The surface covered by the binder spans several strands of a cupin barrel and the loops around them, mixing hydrophobic side chains with acidic ones. The target is the Cupin 2 conserved barrel domain-containing protein of Phytohabitans flavus, or possibly one domain of it. The binder is an antibody Fv whose heavy chain (HC) and light chain (LC) are each numbered sequentially; residues without a chain label belong to the target. Every structure and binding effect described here is a computed estimate, not a measurement.

Target sequence: MVKSEEQTRPVRLDGWRDASLTRIAELPVGVSVVLYEVQPGGCMRLSGQEDHEALMVLAGSGWVEADDGDRQPVGSGHRVSVRPDDSVTIGTERGLALLSIFGGWMLPE

Starting design: VH: EVQLQESGPSLVKPSQTLSLTCSVTGDSGLFEKYNWIRKFPGNKLEYMGYITLVEFINYNPSLESRISITRDTSKNQYYLQLNSVTTEDTATYFCARSTLTWTIRYWGQGTTLTVSS VL: QAVVTQESALTTSPGETVTLTCRSSTGAVTTTNLANWVQEKPDHLFTGLIGGTSNRNPGVPARFSGSLIGDKAALTITGAQTEDEAIYFCALLYSFNLVFGGGTKLTVL

A model of the two together, with the target as the first chain:
Amino acid sequence: MVKSEEQTRPVRLDGWRDASLTRIAELPVGVSVVLYEVQPGGCMRLSGQEDHEALMVLAGSGWVEADDGDRQPVGSGHRVSVRPDDSVTIGTERGLALLSIFGGWMLPE
Amino acid sequence: EVQLQESGPSLVKPSQTLSLTCSVTGDSGLFEKYNWIRKFPGNKLEYMGYITLVEFINYNPSLESRISITRDTSKNQYYLQLNSVTTEDTATYFCARSTLTWTIRYWGQGTTLTVSS
Amino acid sequence: QAVVTQESALTTSPGETVTLTCRSSTGAVTTTNLANWVQEKPDHLFTGLIGGTSNRNPGVPARFSGSLIGDKAALTITGAQTEDEAIYFCALLYSFNLVFGGGTKLTVL
């Protein structure tokens, strides 16, 4: 029997607005699988990370913006790669869902 | 730069609850671990448990009935609570940040807590 | 419960190569134990050196390397320096818990 007590929760951190996280899985050796959901007009911020994060847009559309870079559009099927020490904000006008897989691995450029 | 600083009382009586705070400066990813580790007299280290920014939590099984690790979303602070202490809980307590893959990169300076009547 | 064992003390001289080992009571140490090596200098000054068996933390001198040797994790200091005199702890991952060894006091002449 699965005893998952994890549920979707709002994220209450600086740079996050109207966005939530659902914990899908965590493995002891340091792999996490997470669903992010950003409501219309909301955003989320990824910064201070010490490992690569790979996110795939599952649904919706939005934008990704580095602190020192251009805003780029993203939509279903796009991948967002966040390198260690990158800082990015991801936002949406109409809603966005992203699947994230964390782990100590390198992503293709 | 990431910095961690432990604070709290230096003396607790047996059977009481010890409570310590880890204050953190610097940015963090969602899944970096904020660990509590203690060093006993005699140079023995014991891992106690972790919490992440998104409240993923795990504890050392030997402490699971007595330990609670929590955080305050507004203060960038992480808290250790250990119930029903005995003199065997006398130690120097550290908070430390590790990567998702358990690599310990940042250590606090430690705070010594004595359990005595 | 797993017991992690290290040499209690080792002595070396400046310029020499020294290897510290880390043994698991449960069997051979593997990469899934994600071995950590940390250095303690006087007044509780802890520095993380190595994680994931062999991954040097940023800023750690290249003379420190981690590996698996036989059934053990190992920390090798190639060309030891007088400032390397310290206590070195290893930690091995078991499920969601780290278990520390008893520490090796390294004396450098």

The predicted effect of HC Ser28Arg on target engagement is negligible, and the starting design remains the best design so far. Both serine and arginine only graze Ser47 and Gly48 from CDR-H1, so the added charge appears to find no partner.

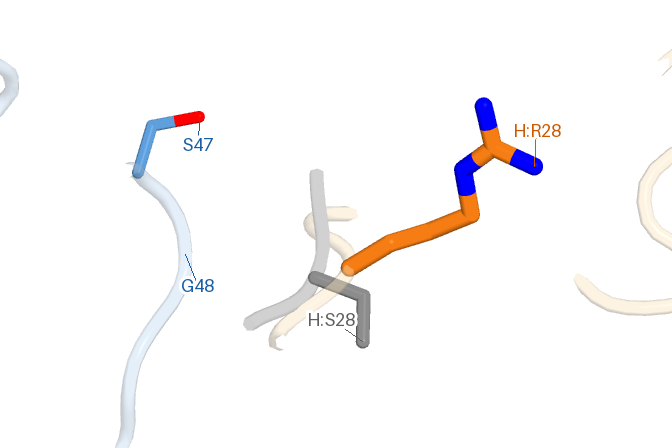
HC Ser28Arg beside Ser47 and Gly48, with the old side chain in gray, the new one in orange and target residues in blue. Here and below, any dashes link polar atoms that lie close in one sampled model; a bond that most other predictions lack is treated as absent in the text.

According to the prediction, the LC Leu34Tyr mutant binds worse than the best design so far. The leucine in CDR-L1 rests against Val29, a natural hydrophobic pairing. The larger, more polar tyrosine may not fit there, although the mutant cannot be placed reliably enough to tell.

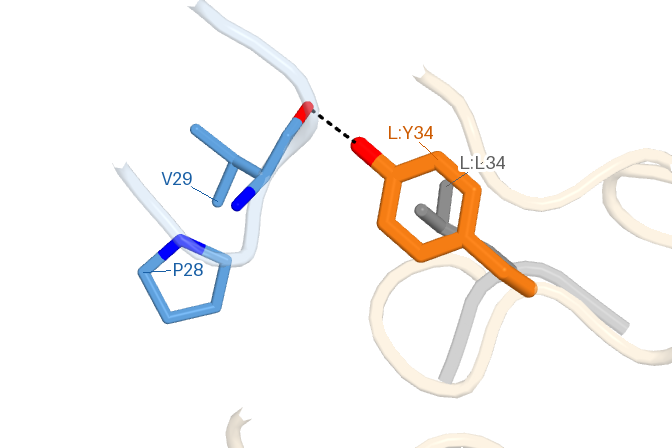
LC Leu34Tyr near Pro28 and Val29.

When HC Phe56Ile is applied, binding should weaken. The CDR-H2 phenylalanine lies against Arg23, and a branched aliphatic side chain probably makes a poor substitute for its flat ring. The mutant's own contacts are uncertain.

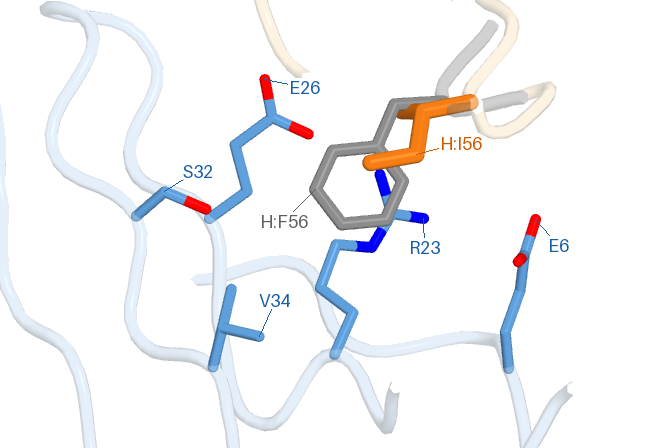
HC Phe56Ile with Glu6, Arg23, Glu26, Ser32 and Val34.

For the LC Phe96Asn mutant, the predicted strength of binding falls sharply. The phenylalanine in CDR-L3 covers Glu26, Leu27 and Pro28, and no dependable binding arrangement emerges without it. A small polar amide presumably cannot replace so broad a nonpolar surface.

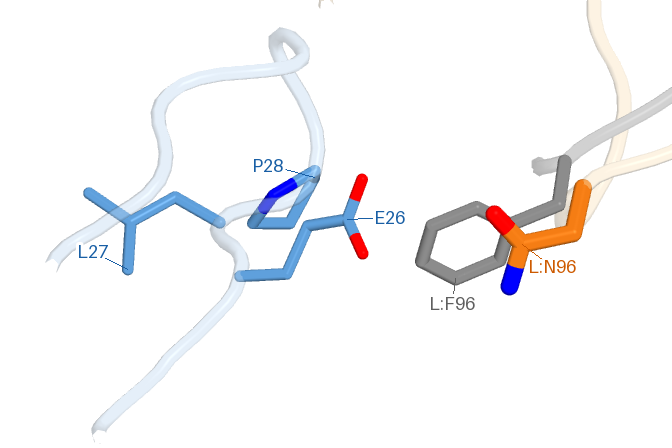
LC Phe96Asn beside Glu26, Leu27 and Pro28.

If HC Gly29Ser is introduced, the predicted verdict is essentially no change, and glycine is retained. Its backbone hydrogen bond to the backbone of Gly48 gives way to slight contact with Gly48 and Gln49. Meanwhile HC Phe56 gains packing against Ala25 and Val34, and HC Glu32 is no longer close to the like-charged Asp51. These gains may offset the lost bond.

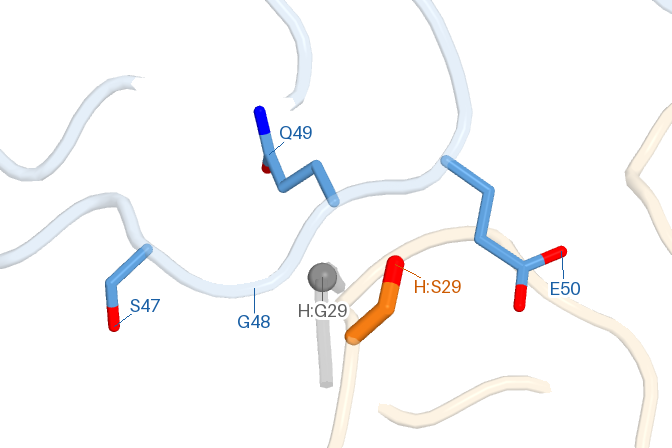
HC Gly29Ser along the loop from Ser47 to Glu50.

LC Thr32Ile leaves predicted engagement comparable to that of the best design so far and is not kept. Isoleucine packs against Val29, which threonine only brushes, but this added hydrophobic contact seems to count for little.

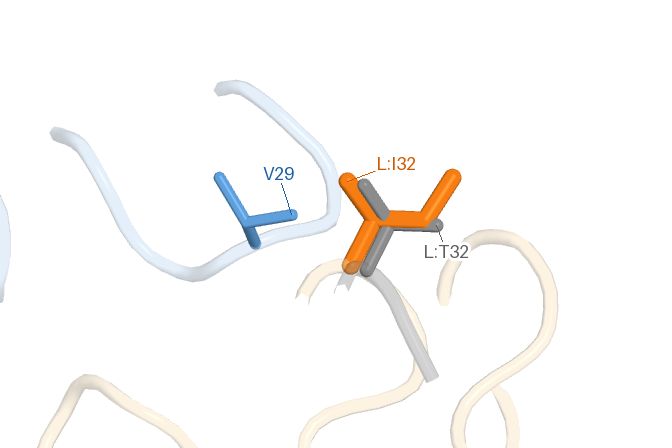
LC Thr32Ile next to Val29.

The HC Ile57Leu mutant is predicted to bind about as well as the best design so far, which stays in place. Isoleucine has no consistent contact with the target and leucine only just reaches Lys3, suggesting a position at the margin of the interface.

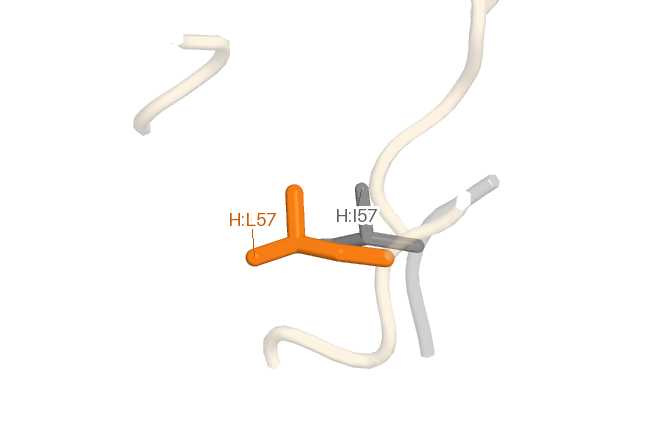
HC Ile57Leu, with no target residue close enough to be drawn.

With HC Phe56Leu, the hold on the target should loosen. Like isoleucine, leucine removes the ring that lies against Arg23 and leaves the binding geometry unresolved. Together, the two mutants suggest that hydrophobicity alone is insufficient here.

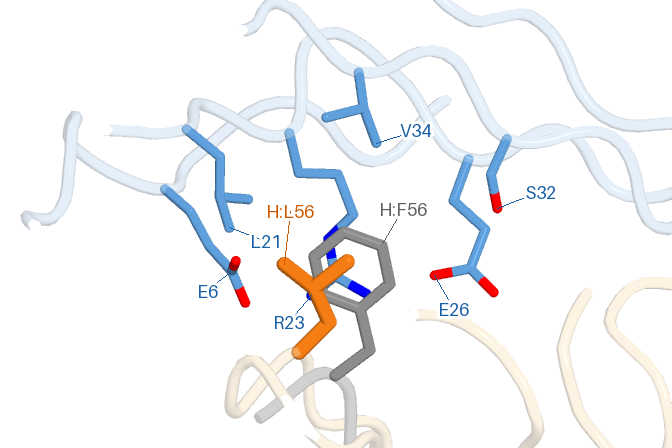
HC Phe56Leu among Leu21, Arg23, Glu26, Ser32 and Val34.

For the HC Asp27Tyr mutant, predicted binding strength holds roughly steady, and aspartate stays. Tyrosine settles against Gly48, which aspartate hardly reaches, and HC Phe31 picks up contact with Leu21. The contacts do not explain why this extra packing brings no benefit.

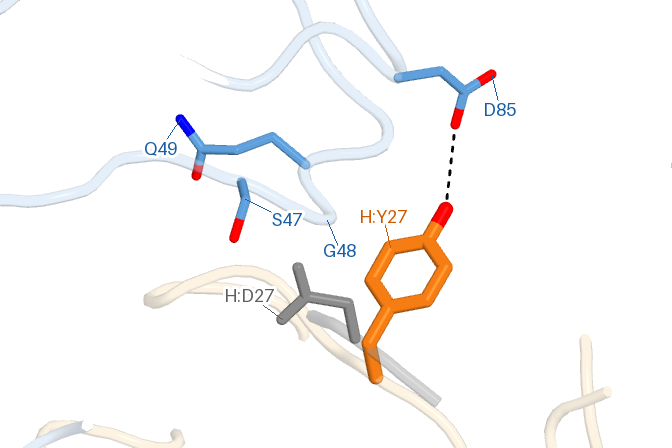
HC Asp27Tyr near Ser47, Gly48, Gln49 and Asp85.

Introducing HC Thr101Leu is expected to impair binding. The CDR-H3 threonine sits against Gly30, close to the target backbone. The mutant has no trustworthy modelled position, but leucine may be too bulky for this spot, and it lacks a hydroxyl to offer nearby Asp51.

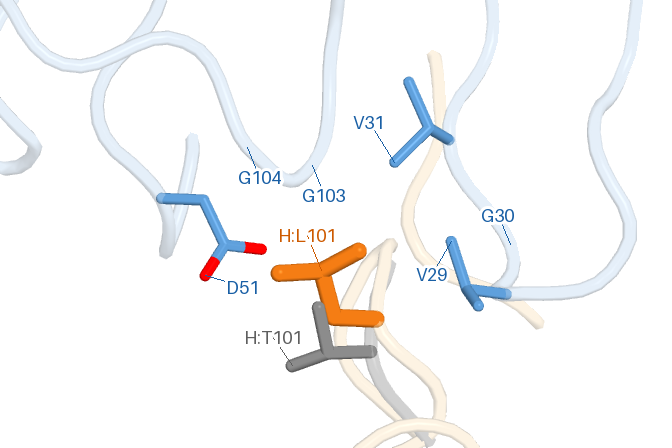
HC Thr101Leu with Val29, Gly30, Asp51, Gly103 and Gly104.

The predicted effect of HC Leu53Glu is a large drop in engagement. The CDR-H2 leucine makes only glancing contact with Leu13 and the mutant's placement is unclear, so the contacts do not account for the size of the loss. One possibility is the cost of putting a charge in hydrophobic surroundings.

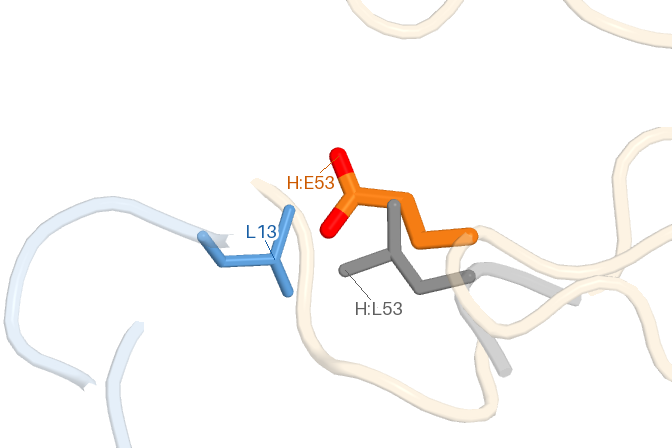
HC Leu53Glu beside Leu13.

According to the prediction, the HC Leu100His mutant binds better, and it becomes the best design so far. Histidine preserves the packing of this CDR-H3 position against Gly30 and Phe102, extends it to Asp51 and Gly103, and hydrogen bonds to Asp51. A ring that can both pack and bond seems well suited to the boundary between an aromatic and an acidic residue.

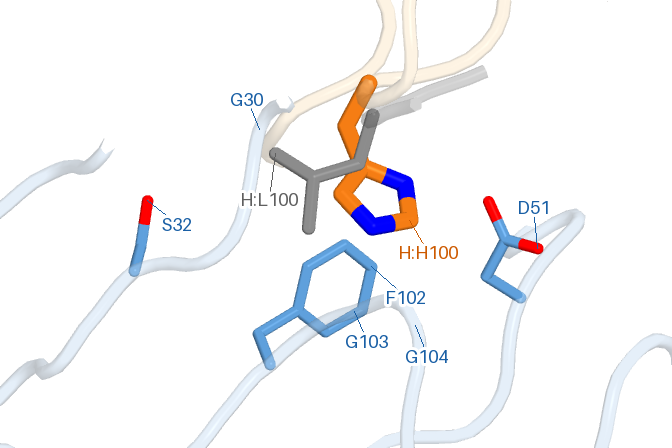
HC Leu100His among Gly30, Ser32, Asp51, Phe102 and Gly103.

When HC His100Met is applied to that design, binding should weaken, so histidine is retained. Methionine still lies against Phe102 and Gly103 but loses Gly30 and Asp51, including the hydrogen bond. As with leucine, nonpolar packing appears to satisfy only part of this site.

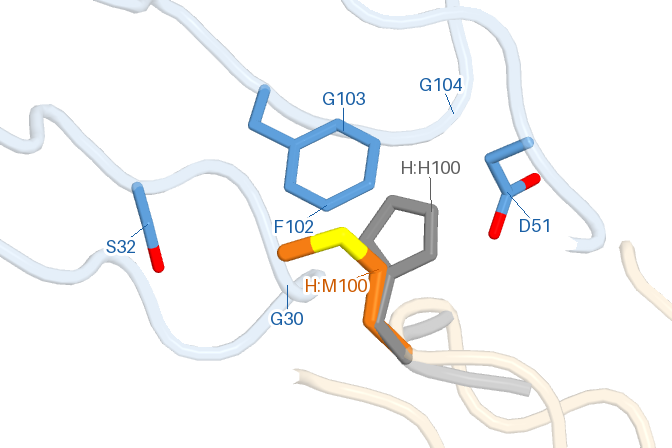
HC His100Met with Gly30, Ser32, Asp51, Phe102 and Gly103.

For LC Thr32Ile, now combined with HC His100, predicted binding strength is about unchanged. A light touch on Val29 again becomes fuller packing without evident benefit, and threonine remains.

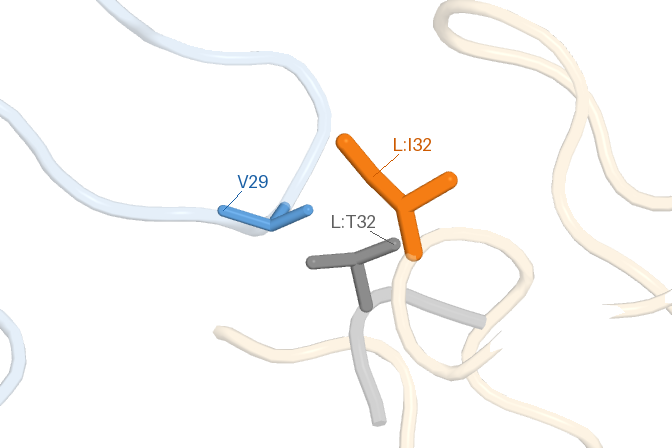
LC Thr32Ile and the neighbouring Val29.

If HC Thr101Ser is introduced, the predicted verdict is improvement, and the mutation joins HC His100 in the best design so far. In this background threonine only skims Val29 and Asp51, whereas serine hydrogen bonds to Asp51 through both backbone and side chain. HC Glu32 also gains contact with Gln49, and HC His100 with Ser32. Shedding a methyl group may let the loop approach more closely, consistent with the poorer result for leucine.

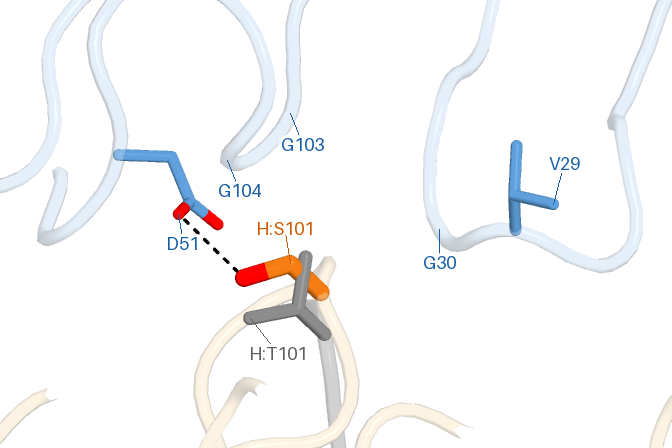
HC Thr101Ser near Val29, Gly30, Asp51, Gly103 and Gly104.

HC Phe56Trp raises predicted engagement above that of the best design so far and is carried forward. Phenylalanine here contacts Arg9, Leu21 and Arg23; tryptophan keeps Arg23 and spreads instead over Glu26, Ser32, Val34 and Phe102. HC His100 shifts its packing from Ser32 to Gly30, HC Trp102 gains a hydrogen bond to the Pro28 backbone, and HC Glu55 loses its backbone hydrogen bond to Arg9. Given the results for isoleucine and leucine, this face of the strands appears to reward a broad aromatic surface.

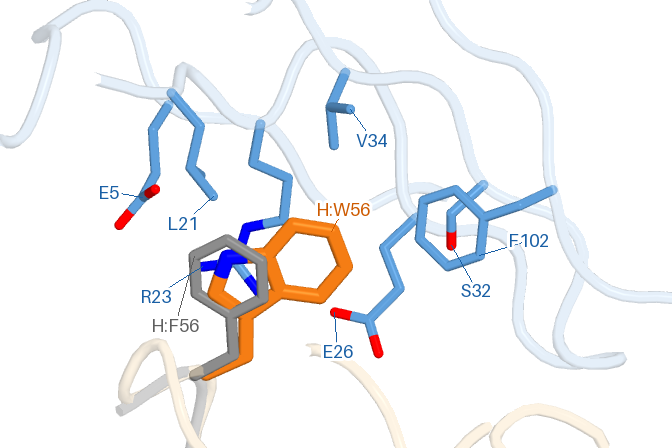
HC Phe56Trp with Leu21, Arg23, Glu26, Ser32, Val34 and Phe102.

The HC Leu30Phe mutant is predicted to bind far worse than the best design so far. Phenylalanine keeps the CDR-H1 leucine's contacts with Trp16 and Tyr36 and adds Leu13 and Leu46, but the backbone hydrogen bond to Gln49 disappears. HC Phe31 also loses Leu21, HC Trp56 loses Glu26, and HC His100 loses Gly30. Losses across all three HC loops suggest that the ring overfills its pocket and displaces the binder.

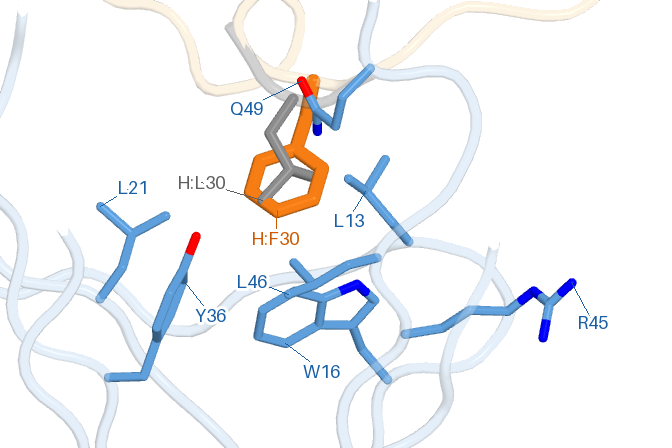
HC Leu30Phe among Leu13, Trp16, Tyr36, Leu46 and Gln49.

The best design overall carries HC Leu100His, HC Thr101Ser and HC Phe56Trp. It has a confidently modelled interface and is predicted to bind far better than the starting design.

Final design: VH: EVQLQESGPSLVKPSQTLSLTCSVTGDSGLFEKYNWIRKFPGNKLEYMGYITLVEWINYNPSLESRISITRDTSKNQYYLQLNSVTTEDTATYFCARSTHSWTIRYWGQGTTLTVSS VL: QAVVTQESALTTSPGETVTLTCRSSTGAVTTTNLANWVQEKPDHLFTGLIGGTSNRNPGVPARFSGSLIGDKAALTITGAQTEDEAIYFCALLYSFNLVFGGGTKLTVL

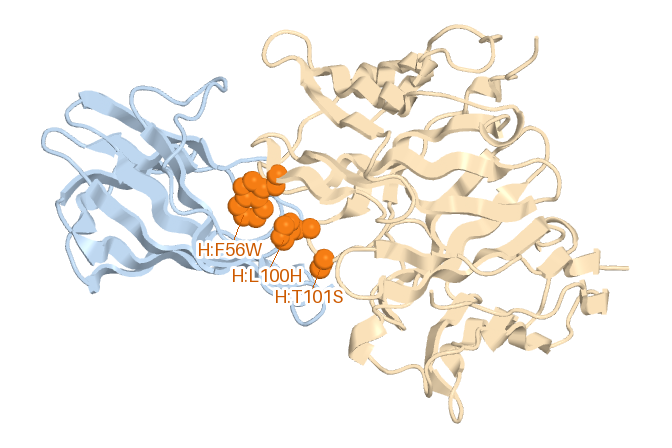
The final complex, with the target in pale blue, the binder in pale orange and the mutated side chains as orange spheres.

The predictions favor a binder that matches each hydrophobic patch in size and shape. HC position 56 calls for a large aromatic ring, preferably tryptophan, across Arg23, Glu26, Val34 and Phe102. Leucine suits HC position 30, against Trp16 and Tyr36, and HC position 53, against Leu13, while HC Phe31 covers Leu21, Val34 and Phe102. LC Phe96 and LC Leu34 hold the stretch from Glu26 to Val29.

At the acidic loop, they favor compact polar residues. In the final model HC Ser101 hydrogen bonds to Asp51, and HC His100 bonds to Ser32 and, through its backbone, to Asp51. HC Arg97 and HC Arg105 form salt bridges with Glu50, although neither is tested by mutation.

The changes that the predictions disfavor are added bulk at HC 30, HC 101 or LC 34, loss of the ring at HC 56 or LC 96, a negative charge at HC 53, and a purely nonpolar side chain at HC 100. The mutations tried at HC 27, 28, 29 and 57 and at LC 32 make little predicted difference, even where they add contact.